Side-chain swaps in a nanobody against a bacterial flavoprotein domain-containing protein

The starting design was a nanobody (VHH) with this sequence: DVQLVESGGGLVHPGGSLRLSCAASGRGFSTLNMGWFRQAPGKDREFVAAIDPSGGTTYYADSVQGRFTISRDNDKNSVYLQMNSLKPEDTAVYYCAAWQFVPLEGMLLVKVYWGRGTQVTVSS

It sat against a bacterial flavoprotein domain-containing protein, or possibly one domain of it: MFDILVLLPCTGNTIAKLANGITDTPALMAAKAHLRNNRPLLISLSTNDALGMNMKNIGILMNTKHIFFIPFAQDNPGKKPNSMISHTELLIPSIEAALEGRQIQPVIGGAPCVE

All structures and binding outcomes here were computed, and none came from an experiment. Numbering is sequential along each chain and follows no antibody scheme.

The binder's CDR3 loop lay along a target strand, with backbone hydrogen bonds from G106 to target L8, L108 to target V6, and V110 to target D3 and I4. Binder W99 and F101 rested on the target helix around I92, while framework F37 and F47 met target E96. Each trial made swaps in the parent, the best design up to that point.

Trial 1. Given M107I, the variant was expected to bind about as well as the parent. Methionine had touched target L5, A27 and A30. The shorter isoleucine kept L5 and A27, and binder W99 picked up target E96. The swap was not kept.

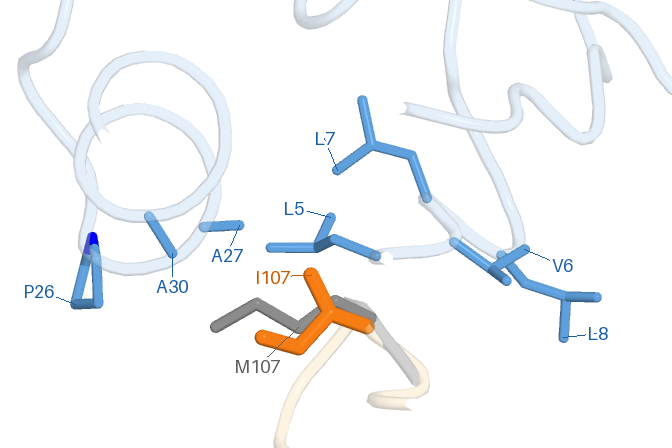
M107I near target L5, A27 and A30, with the old side chain gray, the new one orange and target residues blue. Each close-up shows one of several predicted models, with close polar atoms joined by dashes; the text counts only contacts that most of the models share.

Trial 2. The F101R+L108F swaps compromised predicted affinity and were dropped. In the parent, F101 lay on target I92 and I95, and L108 on target V6. The variant could not be placed reliably. A charge on a nonpolar patch or a ring crowding the strand could have been responsible.

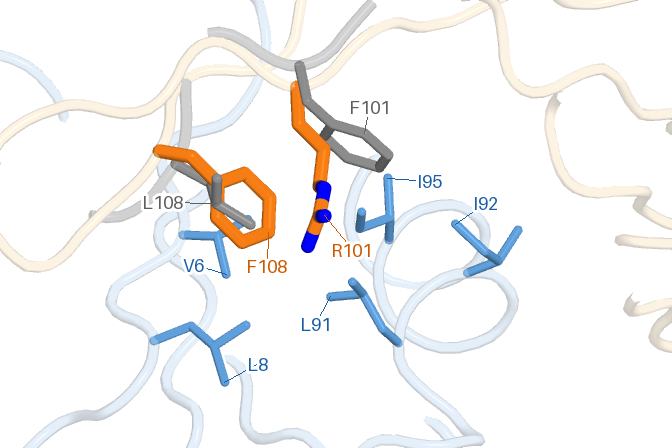
F101R+L108F beside target V6, L8, I92 and I95.

Trial 3. With V110M+K111M, modelled engagement was roughly preserved. The binder shifted: M110 bonded to the backbone of target V6 instead of D3 and I4, and M111 traded a hydrogen bond to target M1 for contact with F2. Binder G106 lost its bond to target L8, and binder D44 approached the like-charged target E96. The parent stayed.

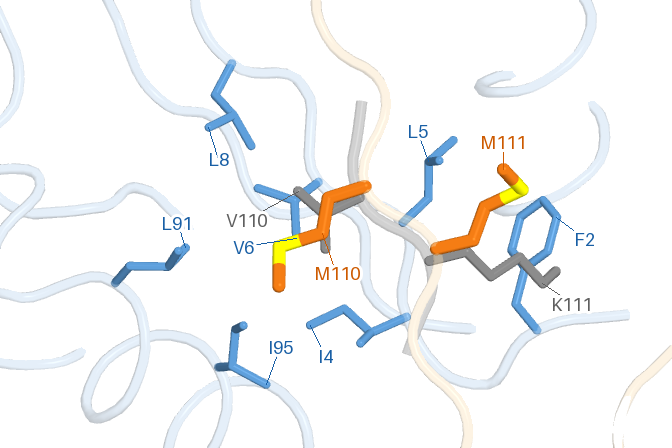
V110M+K111M near target F2, V6 and I95, with the old binder overlaid on the new pose.

Trial 4. The E105F+L108V change was about neutral for predicted binding. E105 had only grazed target A27, and F105 found no lasting partner. V108 kept the backbone bond to target V6 while its side chain met L8, suggesting that a smaller branched residue fitted. Neither swap was retained.

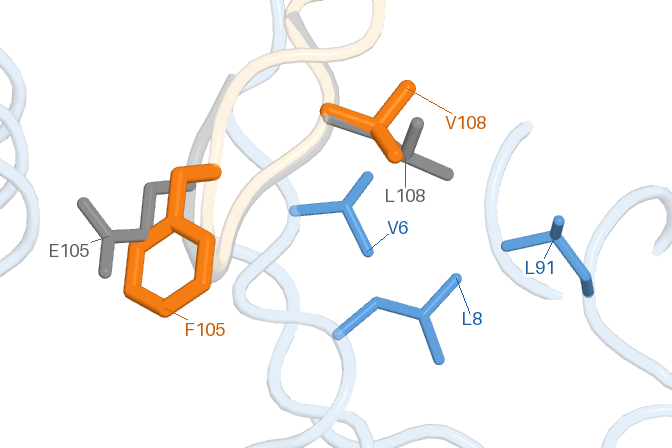
E105F+L108V with target V6, L8 and L91.

Trial 5. Given F101G+L109P, the variant was expected to fall short of the parent, and it was discarded. No dependable pose emerged. Glycine removed the ring that had covered target I92 and I95, and proline replaced a leucine lying on target F2 and L5. Proline may also have distorted the paired backbone, but the effects were not separated.

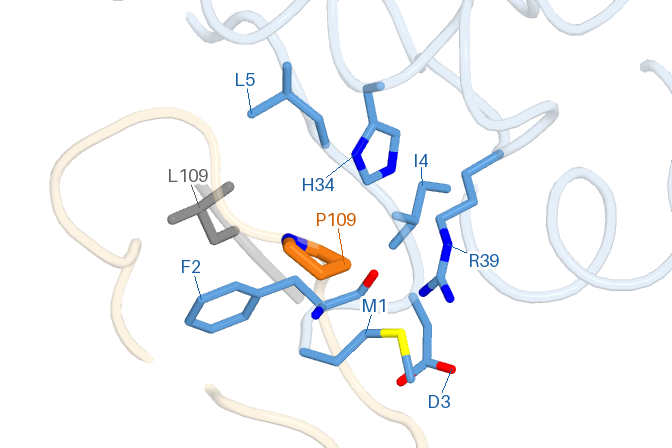
L109P near target F2 and L5, with the variant overlaid on the parent's pose.

Trial 6. The L108Y swap lowered predicted affinity and was set aside. Leucine had both packed against target V6 and bonded to its backbone, whereas the variant's placement was uncertain. An aromatic ring was probably too bulky so close to the strand.

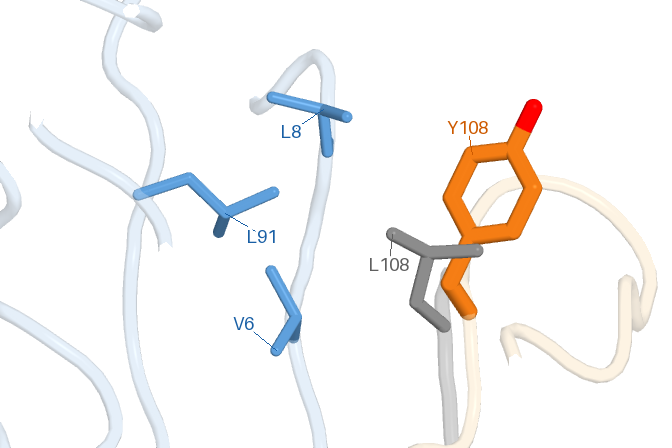
L108Y beside target V6, L8 and L91.

Trial 7. When the binder took on M107I+L108W, computed engagement was impaired, so the parent remained. Without a trustworthy pose, the fate of the contacts with target L5, V6, A27 and A30 was unknown. M107I alone had been neutral, which pointed to tryptophan and again to excess bulk at binder position 108.

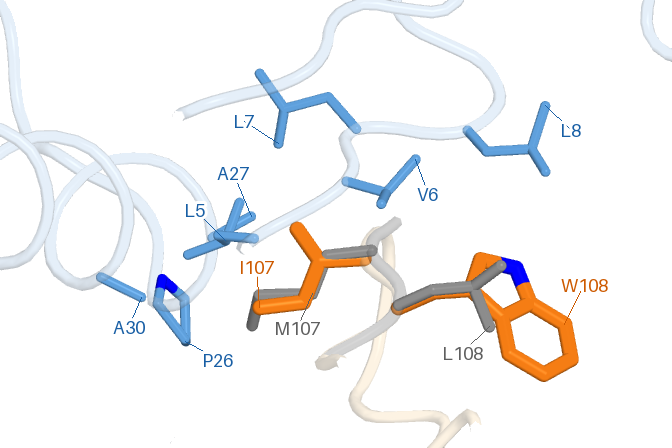
M107I+L108W among target L5, V6, L8 and A27.

Trial 8. The V112D change hurt predicted binding and was not kept. Valine had rested against target D3 and L99, with a backbone hydrogen bond to D3. The variant had no clear placement, but repulsion between the new carboxylate and target D3 was a plausible cause.

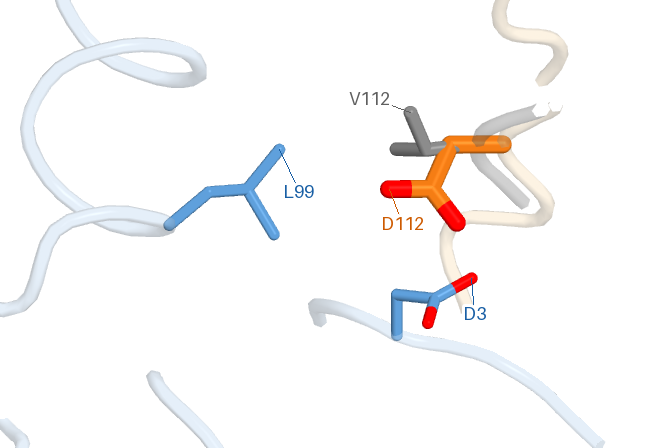
V112D near target D3 and L99, with the variant overlaid on the parent's pose.

Trial 9. Given V110M, the variant was expected to bind less well than the parent, and it was dropped. Valine had fitted against target I4 and I95, while methionine gave no reliable pose. The longer chain may not have suited that site, consistent with the shift seen when it was tolerated alongside K111M.

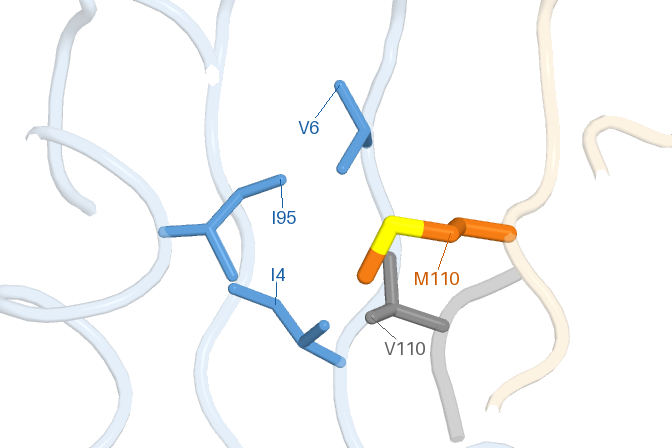
V110M beside target I4, V6 and I95.

Trial 10. The N33Y swap boosted predicted affinity. This CDR1 asparagine had scarcely reached target I92, whereas tyrosine packed against it, probably covering more of the helix's nonpolar surface. The variant became the parent.

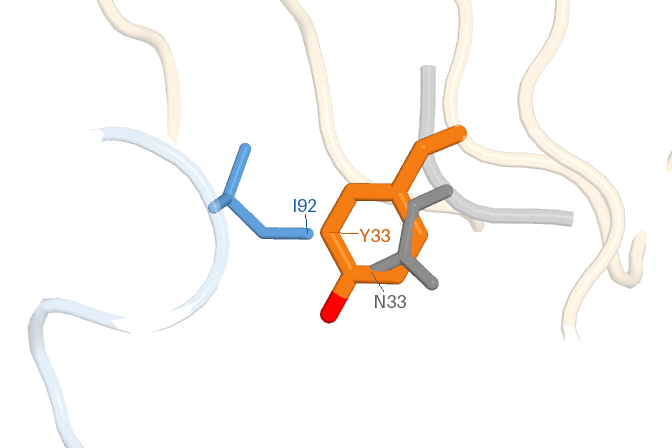
N33Y beside target I92.

Trial 11. With Q100K+L108I, modelled engagement was enhanced, and both swaps were carried forward. Neither residue at binder position 100 held a steady target contact, and I108 kept leucine's backbone bond and packing with target V6. The contacts did not explain the gain or assign it to either swap.

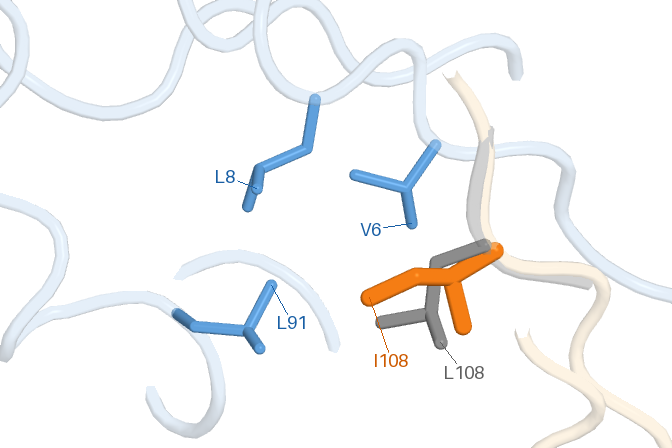
L108I with target V6, L8 and L91.

Trial 12. The W99I+F101L change helped predicted binding and gave the next parent. W99 had by now been lying on target L99, and F101 on target I92 and I95, but their replacements only brushed the helix. Binder V110 gained target I95, while binder V102 and L109 lost target F2 and L5, respectively. Smaller side chains may have let the loop settle, though the contacts offered no clear explanation.

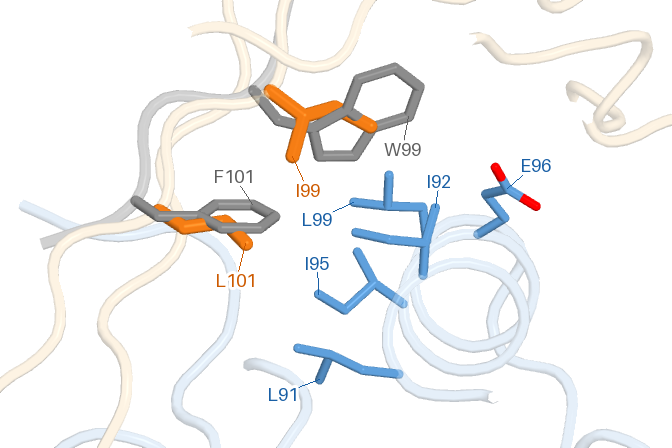
W99I+F101L along target I92, I95 and L99.

Trial 13. Given V112H, the variant was expected to far surpass the parent in binding, and it replaced it. Histidine kept the backbone bond to target D3 and exchanged valine's packing on D3 and L99 for hydrogen bonds to D3 and E96, plus packing on E96. Bridging the acidic residues of strand and helix probably drove the gain. Binder F37 also gained target E96, and I108 reached target L8.

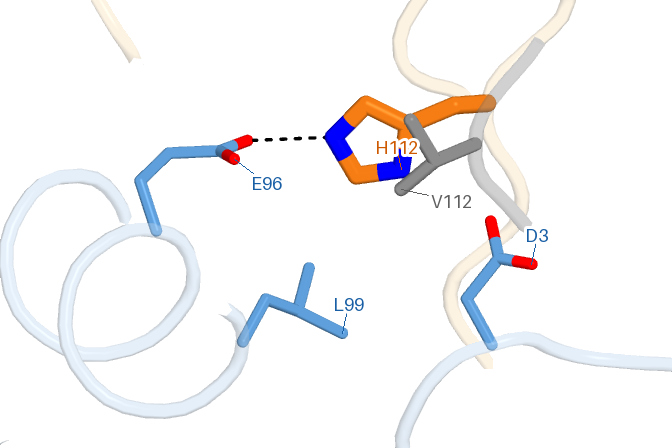
V112H among target D3, E96 and L99.

Trial 14. The L101F swap reduced predicted affinity, so leucine stayed. The restored ring pressed on target I92 and I95, which leucine had only skimmed, but binder I108 lost its packing on target V6. Extra contact with the helix apparently came at the expense of fit along the strand.

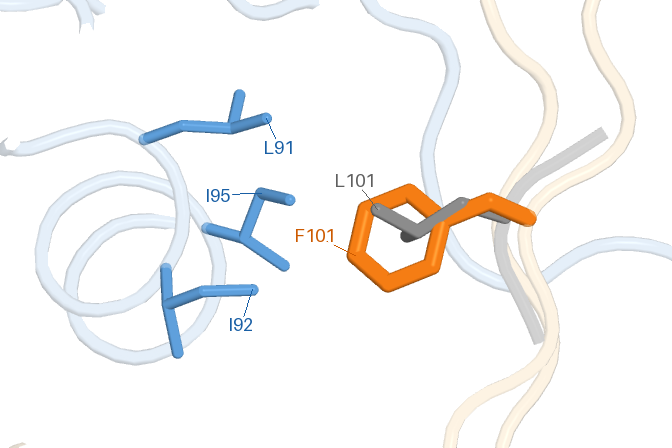
L101F beside target L91, I92 and I95.

Trial 15. When the binder took on Y59R, computed engagement was severely impaired. The CDR2 tyrosine had covered target I92 and P93. Arginine kept P93 and formed a salt bridge with target E96, while binder H112 lost its hydrogen bond and packing there, and binder F47 lost its bond to target E100. Arginine seemed to compete with histidine for the same acid. Tyrosine was retained.

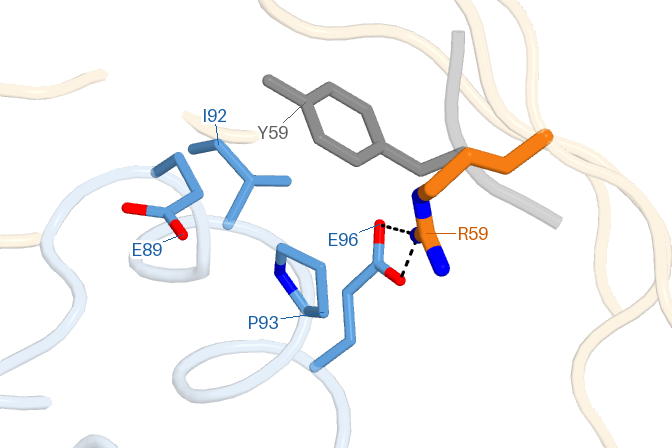
Y59R near target I92, P93 and E96.

Trial 16. The I99N+G106Y change hurt predicted binding greatly and was discarded. N99 hydrogen-bonded to target E96, which isoleucine had hardly touched, and Y106 kept the backbone bond to target L8 while adding contact with P9. However, binder H112 lost its side-chain bonds to target D3 and E96. That loss was the likely cause, though neither swap was tested alone.

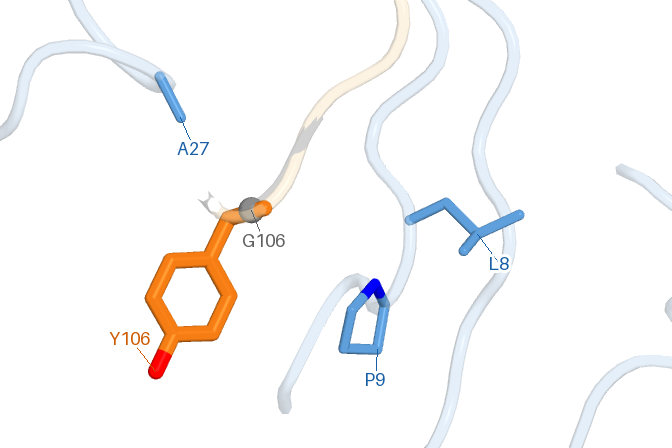
G106Y near target L8, P9 and A27.

Trial 17. Given E105P+L109G, the variant was expected to roughly equal the parent in binding. Binder position 105 still only grazed target A27. Glycine gave up leucine's packing on target F2 and L5, and binder K111 lost its bond to target M1. Binder V102 and L104 moved onto target F2, perhaps compensating. The parent was unchanged.

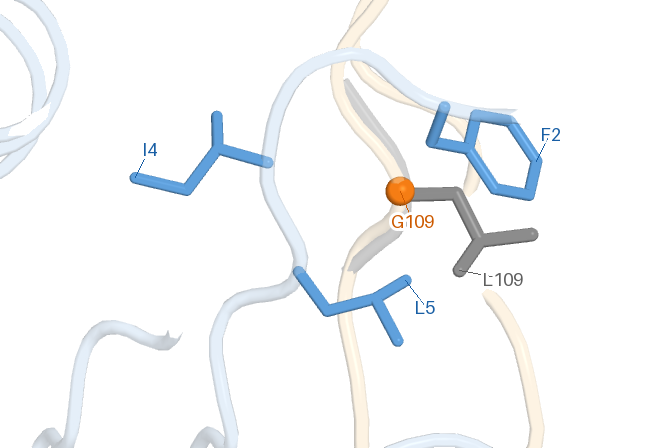
L109G beside target F2, I4 and L5.

The best design carried N33Y+W99I+Q100K+F101L+L108I+V112H, had a confidently modelled interface, and was predicted to bind far better than the start: DVQLVESGGGLVHPGGSLRLSCAASGRGFSTLYMGWFRQAPGKDREFVAAIDPSGGTTYYADSVQGRFTISRDNDKNSVYLQMNSLKPEDTAVYYCAAIKLVPLEGMILVKHYWGRGTQVTVSS

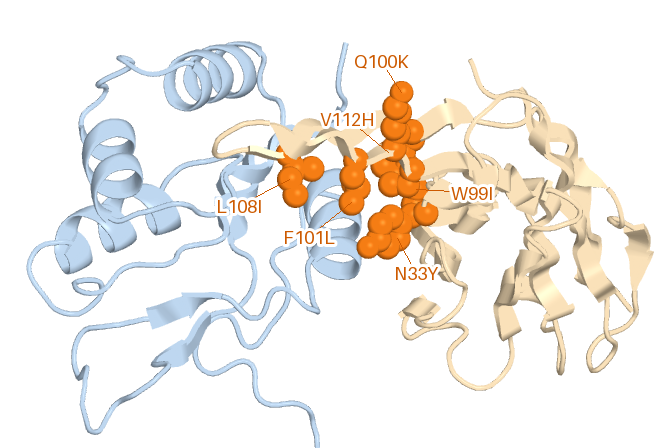
The final complex, with the target pale blue, the binder pale orange and side chains that differ from the start as orange spheres.

The predictions favored a binder whose CDR3 paired with the target backbone from D3 to L8 through positions 106, 108 and 110. Compact branched side chains suited this stretch, with I108 on target V6 and L8, and V110 on target I4 and I95. Binder Y33 and Y59 covered the helix around target I92, and leucine beat phenylalanine at binder position 101 in the final background. The largest predicted gain came from H112, which linked target D3 and E96. Binder positions 105, 107 and 109 tolerated some change.

The predictions disfavored aromatics at binder position 108, methionine alone at 110 and aspartate at 112. They weighed most heavily against variants that gave target E96 a new polar partner while breaking its bond to H112.